# Swapping residues in a minibinder against (d)CMP kinase

The target is (d)CMP kinase from Kineothrix.

Target sequence: MAIDGNCGSGKSTLASLIAKVYECNLFHMDHYFLRPGQKTESRLKEAGGNVDYDRFSREIIGGLASRRGFWYRIYDCKNQVLGRPVPVSPQKINIVEGSYSMHPAFRCHYDLRIFLRIEEEEQQRRILERNGALMLKRFLDEWIPLENQYFQELSVEKQCDLVFLG

Starting binder: GKLIEIMKKMANATSEEEAEKVLKELIEESDDKEEVLLLFLIGGYMMASKGKPKLLESMLKTLVNHYGGDDDEALDKAIKMFRELLKK

Backbone model:
Amino acid sequence: MAIDGNCGSGKSTLASLIAKVYECNLFHMDHYFLRPGQKTESRLKEAGGNVDYDRFSREIIGGLASRRGFWYRIYDCKNQVLGRPVPVSPQKINIVEGSYSMHPAFRCHYDLRIFLRIEEEEQQRRILERNGALMLKRFLDEWIPLENQYFQELSVEKQCDLVFLG
Amino acid sequence: GKLIEIMKKMANATSEEEAEKVLKELIEESDDKEEVLLLFLIGGYMMASKGKPKLLESMLKTLVNHYGGDDDEALDKAIKMFRELLKK
Repeated sequence: MAIDGNCGSGKSTLASLIAKVYECNLFHMDHYFLRPGQKTESRLKEAGGNVDYDRFSREIIGGLASRRGFWYRIYDCKNQVLGRPVPVSPQKINIVEGSYSMHPAFRCHYDLRIFLRIEEEEQQRRILERNGALMLKRFLDEWIPLENQYFQELSVEKQCDLVFLG
Repeated sequence: GKLIEIMKKMANATSEEEAEKVLKELIEESDDKEEVLLLFLIGGYMMASKGKPKLLESMLKTLVNHYGGDDDEALDKAIKMFRELLKK
């Protein structure tokens, strides 16, 4: 299952809610941003290029396809640290949550694809309330434009099975 | 397929009667209780986030009426969670 959508739309909240009710695996796309040595000018201009979709495909998609226990690594982009291997046990429900979840490299592997939409004004209000004005400026200047390029150029919403207003 | 169309109807429901009907269609279409509950979690949460507590309550009553005799930990957790959301 993929939960994609605008930042501030409630993706993490929906994913966490399902995980409270079901024993499931929960994977986050923000654990798969590029490491500094992977950032090239051409890669950063690519729609969805700021995600290490090769590592995600190899570790998560490959691991889930094996239907056996496997390991993956979380990249903490804030602290620029690639974490220790994290064990994963097979589960019936596997959730990939975050913007870029519907990247073409792996979107064909989902049984259910959800897009959570949020209006621009409400998005800004939620980010301001949760993160403050300084972080809202960074979202508006850097992260939201990259996400919007991804959503538009790859027709992400049209590729999802369900679209909700968050 | 058919389940996706039912979920689209759930997202667009505007009355308690329509919400109940859509949930009954979901239950009838799926042979898998886990699938029904998962799709209800998604649709029910979206109704709560849109401020439609009466529709969610109607769907919750329908779910409990259909599955309420089952000894199912996931079902019990879902019922408790939504009842807490409805108190708000």

All structures and outcomes here are predictions from a structural model, plausible but not verified by experiment.

## 1. K8A/L37Q

Predicted affinity for K8A/L37Q was severely compromised relative to the starting design. The binder's Lys8, in helix 1, had grazed the target's Asp161 and Leu162, and its Leu37, in helix 3, had grazed the target's Tyr22. The mutant could not be placed reliably, and those slight contacts do not explain so large a loss.

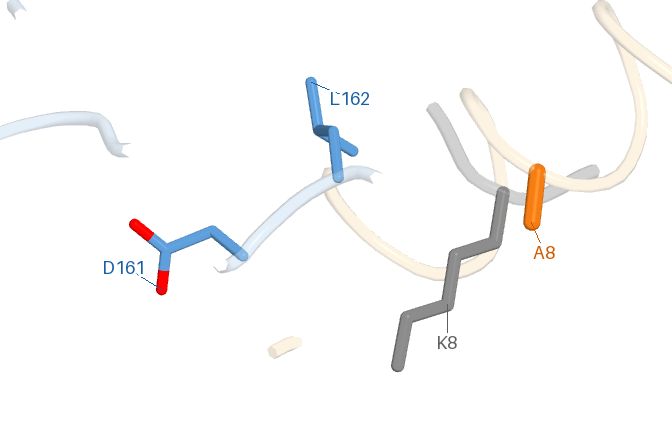
K8A beside the target's Asp161 and Leu162, with the old side chain gray, the new one orange and target residues blue. The close-ups each come from a single predicted structure, whose polar contacts are dashed; the description keeps to bonds found in a majority of the models.

## 2. I42L

I42L likely made a poorer binder than the starting design, still the best so far. Ile42, in binder helix 3, had rested against Ile114 and Phe164 on the target's strands. Leucine is just as hydrophobic, yet the binding mode became uncertain, suggesting that this site cares where the side chain branches.

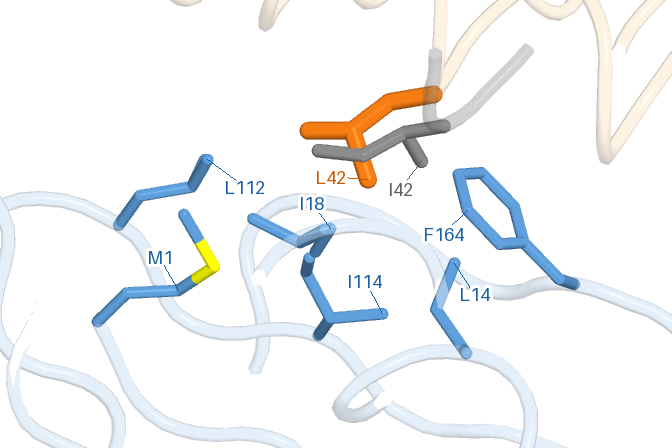
I42L among target residues including Leu14, Ile114 and Phe164.

## 3. M7F

With M7F, modelled binding worsened. The binder's Met7 had lain against the target's Leu162. Phenylalanine kept that contact and reached the target's Phe164, but the binder's Ala11 lost its own hold on Phe164. The rigid ring may have displaced an existing contact in making a new one.

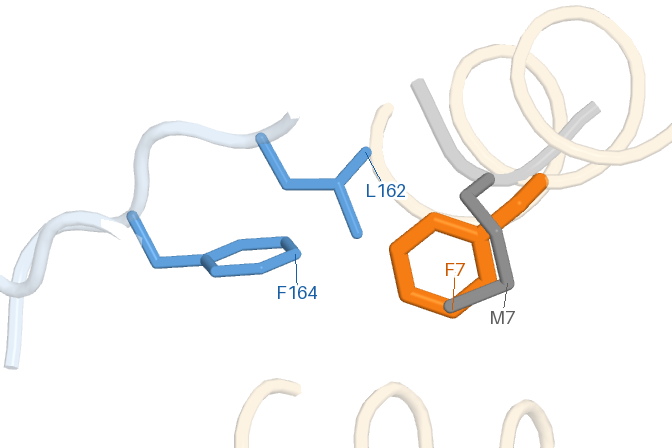
M7F with the target's Leu162 and Phe164.

## 4. L37V/L41Y

For L37V/L41Y, predicted affinity fell sharply. The binder's Leu37 had only brushed the target's Tyr22, whereas its Leu41 had nestled among the target's Leu17, Val21 and Tyr22. No dependable arrangement emerged for the mutant. A bulky phenol may fit that hydrophobic patch badly, though either swap could have contributed.

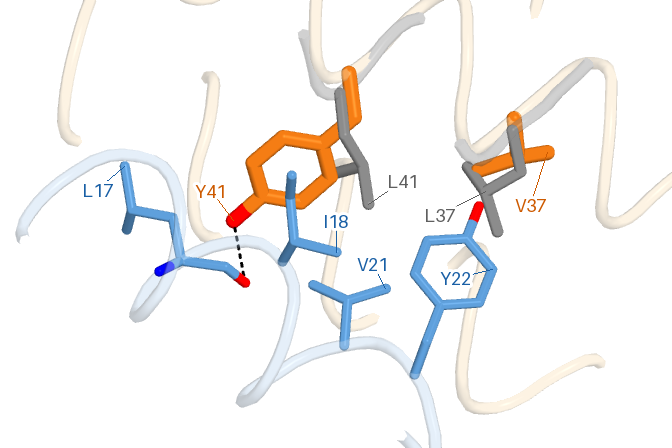
L37V/L41Y near the target's Leu17, Ile18, Val21 and Tyr22.

## 5. M7A/K33Y

The M7A/K33Y mutant was likely a weaker binder than the best design so far. Alanine removed most of the side chain that had met the target's Leu162, while the binder's Lys33, in helix 3, had no lasting contact to lose. Lost hydrophobic burial is a plausible cause, but the complex was too uncertain to show it.

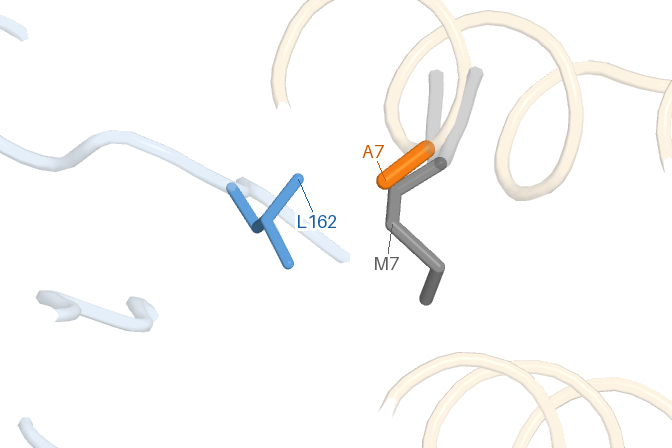
M7A opposite the target's Leu162.

## 6. A11V/K77Y

When A11V/K77Y was introduced, predicted binding weakened. The binder's Val11 met the target's Phe164 as alanine had, and Tyr77, in binder helix 5, added the target's Lys20 to the existing Val21 contact. Binder helix 3 gained contacts too, but the binder's Ile4, Ile42 and Ala74 parted from the target's Leu162, Phe164 and Tyr22, respectively. The extra bulk seems to have shifted the fit.

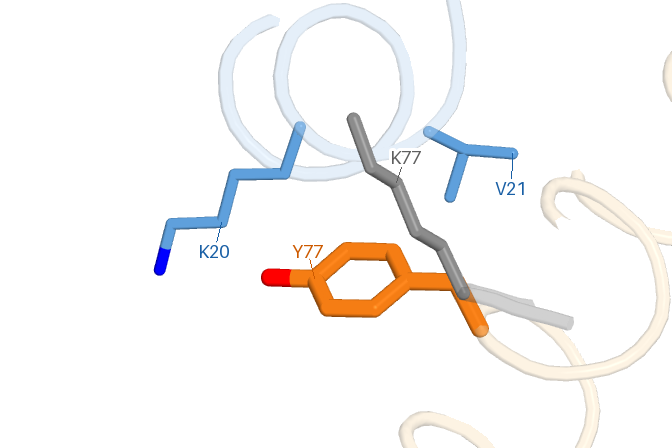
K77Y with the target's Lys20 and Val21.

## 7. I42L/Y45Q

Computed affinity for I42L/Y45Q was badly compromised, and the mutant had no well-defined position on the target. Tyr45, in binder helix 3, had covered the target's helical residues Thr13, Leu14 and Leu17. Since I42L alone had done less harm, exchanging this broad ring for a polar amide probably added to the damage.

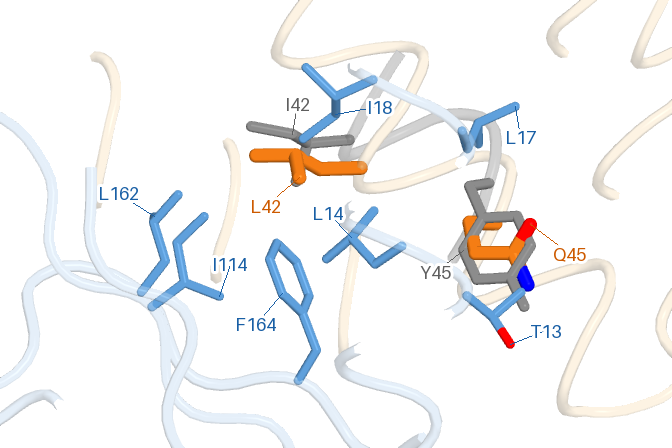
I42L/Y45Q with target residues including Thr13, Leu14, Leu17, Ile114 and Phe164.

## 8. L37F

L37F likely gave a much poorer binder than the best design so far, still the starting sequence. The binder's Leu37 had sat at the fringe of the target's Tyr22, and with phenylalanine the model found no convincing complex. Crowding is possible, but the contacts do not establish it.

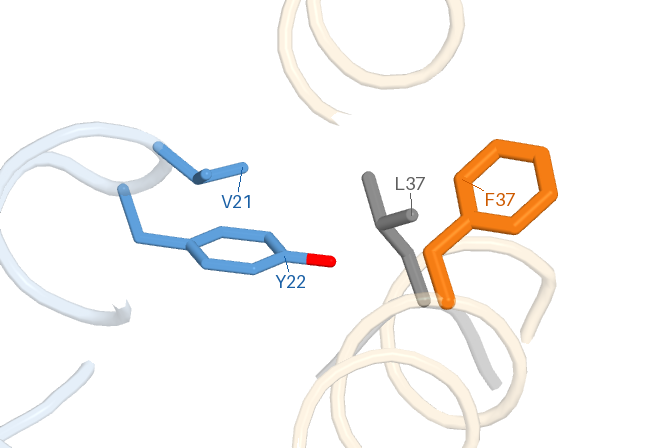
L37F near the target's Val21 and Tyr22.

## 9. K8R/S49Q

With K8R/S49Q, predicted binding improved, and this mutant became the best design so far. Where the binder's Lys8 had merely grazed the target, Arg8 hydrogen-bonded to the backbone of the target's Asp161, a job suited to its long reach and guanidinium donors. In binder helix 3, Ser49 had made no steady contact, while Gln49 lightly touched the target's Ser9, Gly10, Arg126 and Gly166. Neither swap was tested alone, so the credit cannot be divided.

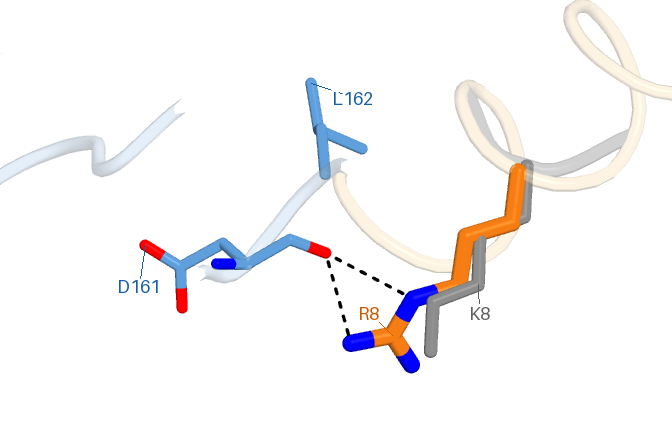
K8R beside the target's Asp161 and Leu162.

## 10. E34D/L38I

Predicted affinity for E34D/L38I improved on the K8R/S49Q design, and both swaps were carried forward. In binder helix 3, Glu34 had made a backbone hydrogen bond to the target's Tyr22 and a salt bridge to its Lys92. The shorter Asp34 gave up the salt bridge but lay against Tyr22 and hydrogen-bonded to it.

The binder's Ile38 kept leucine's contact with Tyr22 and traded the target's Met1 and Ile18 for Ile93, while the binder's Leu41 picked up Ile18. Together the swaps may have seated the helix more snugly.

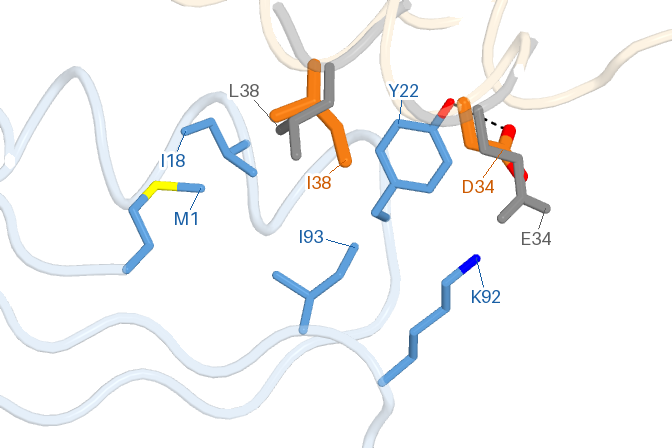
E34D/L38I with the target's Met1, Ile18, Tyr22, Lys92 and Ile93.

## 11. D34N/A78K

D34N/A78K likely produced a far weaker binder than the best design so far. The binder's Asn34 lost the hydrogen bond to the target's Tyr22 and scarcely reached the ring. In binder helix 5, Ala78 had skimmed the target's Val21, whereas Lys78 pressed against both Val21 and Tyr22.

That helix gained further contacts, but the binder's Leu37 and Leu41 both left Tyr22. Losing the carboxylate, inserting the lysine, or both may have loosened the grip of helix 3.

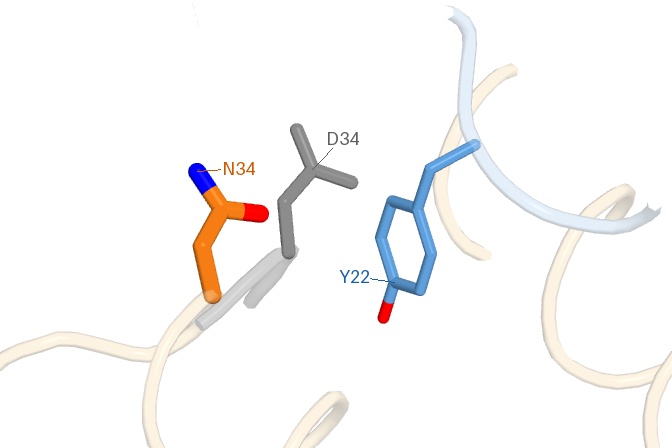
D34N next to the target's Tyr22.

## 12. M81I

With M81I, modelled binding strengthened, giving a new best design so far. Met81, in binder helix 5, had touched the target's Leu17, Lys20 and Val21; isoleucine kept only Leu17 and Lys20. Elsewhere, the binder's Ile42 gained the target's Met1 and its Lys50 left the target's Leu165. The contacts give no clear explanation, though a compact, less flexible side chain may settle more readily here.

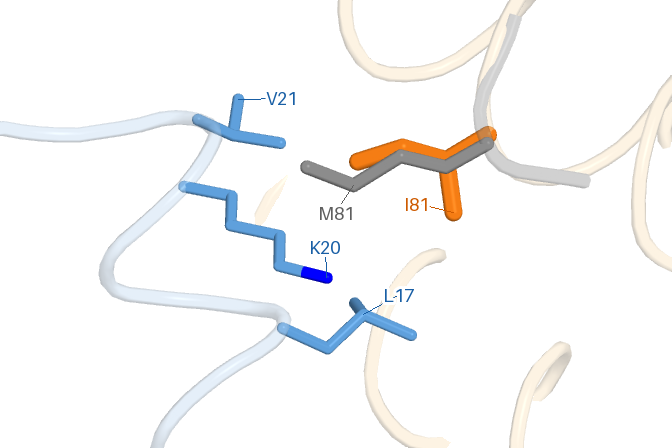
M81I with the target's Leu17, Lys20 and Val21.

## 13. K33S/Y45T

For K33S/Y45T, predicted affinity declined from that of the M81I design. The binder's Ser33 grazed the target's Tyr22 much as lysine now did. Its Thr45, however, retained only the target's Leu14, losing Thr13 and Leu17. As with glutamine earlier, a smaller polar residue probably could not replace the aromatic surface, although neither was tested alone.

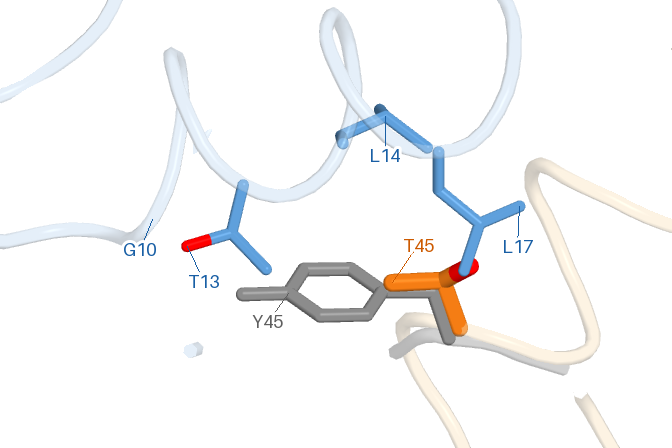
Y45T with the target's Gly10, Thr13, Leu14 and Leu17.

## 14. L41Y

L41Y on its own likely bound far less well than the best design so far. The binder's Leu41 had spanned the target's Leu17, Ile18, Val21 and Tyr22, but tyrosine reached only Val21 and Tyr22. The hydrogen bond between the binder's Asp34 and Tyr22 also switched to a backbone one. The ring was presumably too large to sit where leucine had.

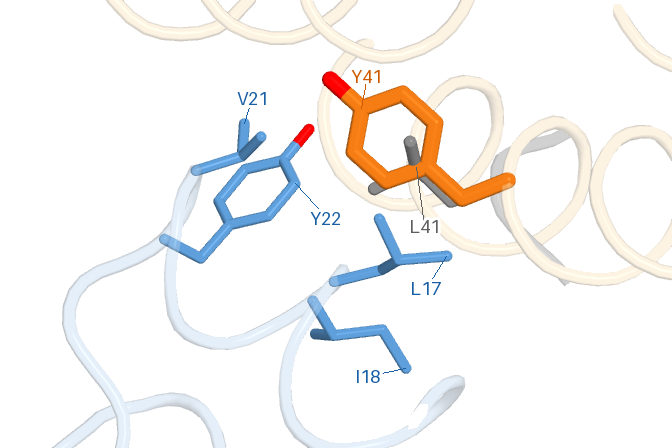
L41Y against the target's Leu17, Ile18, Val21 and Tyr22.

## 15. I38Y/L41I

Under I38Y/L41I, computed binding worsened. The binder's Tyr38 kept the target's Ile93 and reached Met1 and Ile18, but both it and the binder's Ile41 lost the target's Tyr22. The binder's Ile42 also left the target's Met1 and Leu14, and its Ile81 left Leu17. Once more, a weaker hold on Tyr22 accompanied a poorer prediction.

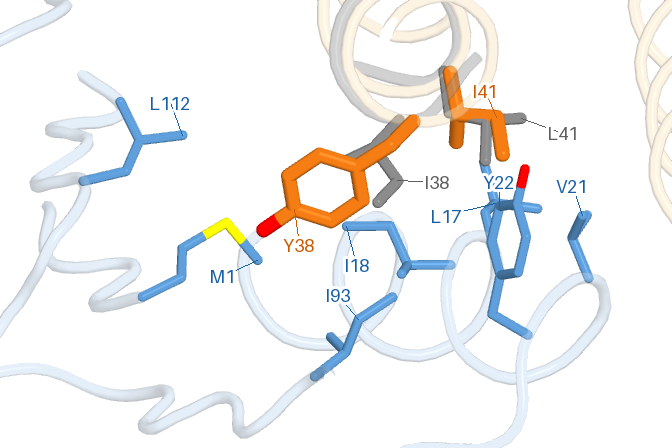
I38Y/L41I among target residues including Met1, Leu17, Ile18, Tyr22 and Ile93.

## 16. L41T/A74K

Predicted affinity for L41T/A74K was compromised. The binder's Thr41 held the target's Leu17 and Ile18 but fell short of Val21 and Tyr22, while Lys74, in binder helix 5, touched Tyr22 as alanine had. A new salt bridge from the binder's Asp32 to the target's Lys92 apparently did not compensate. Threonine was probably too small and polar for this patch, though the lysine may share the blame.

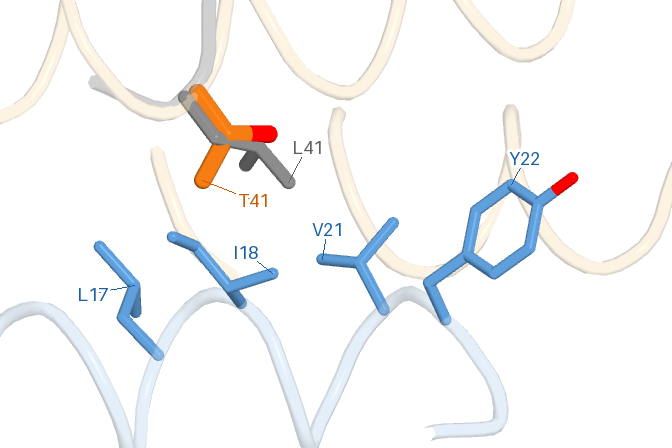
L41T with the target's Leu17, Ile18, Val21 and Tyr22.

## 17. L37F

Retried in the best design so far, L37F again likely made a poorer binder. The binder's Leu37 now sat against the target's Tyr22, and phenylalanine did too. But the binder's Leu41, a helical turn away, lost the target's Leu17, Ile18 and Tyr22, suggesting that the ring propped helix 3 off the surface.

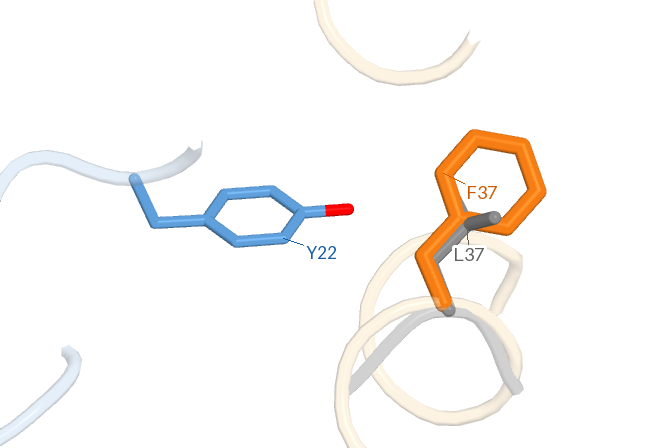
L37F beside the target's Tyr22.

## The final design

The best design overall was mutant 12, carrying K8R/E34D/L38I/S49Q/M81I. It was predicted to bind far better than the starting design, with a confidently modelled interface.

Final binder: GKLIEIMRKMANATSEEEAEKVLKELIEESDDKDEVLILFLIGGYMMAQKGKPKLLESMLKTLVNHYGGDDDEALDKAIKIFRELLKK

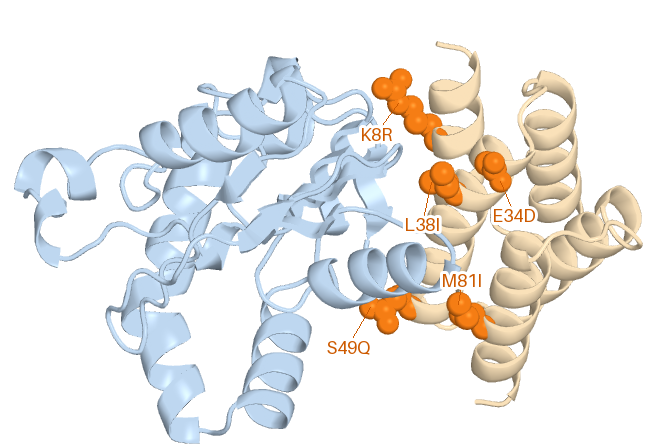
The final complex, with the target pale blue, the binder pale orange and side chains that differ from the start as orange spheres.

## What this target wants

The predictions favor a closely fitted hydrophobic face on binder helix 3. They prefer leucine at binder position 41, against the target's Leu17, Ile18, Val21 and Tyr22, and isoleucine at 42, against its Met1, Leu14, Ile114 and Phe164. A broad ring such as tyrosine at 45 appears suited to covering the target's Thr13, Leu14 and Leu17. The binder's Met46, never varied, adds contact with the target's Leu116 and Phe164.

Around the target's Tyr22, the favored binder residues are a hydrogen-bonding Asp34 with aliphatic Leu37 and Ile38. On the flanks, they are Met7 against the target's Leu162, Arg8 reaching the Asp161 backbone, and a compact Ile81 against Leu17 and Lys20. Arg8 was tested only with Gln49, and Asp34 only arrived with Ile38, so their individual value is uncertain.

The predictions argue against aromatic rings at binder positions 7, 37 and 41 and, less firmly, against smaller polar residues at 41 and 45 or extra bulk at 11, 38, 74, 77 and 78. New contacts generally did not pay when they came at the cost of the existing fit around the target's Tyr22 or Phe164.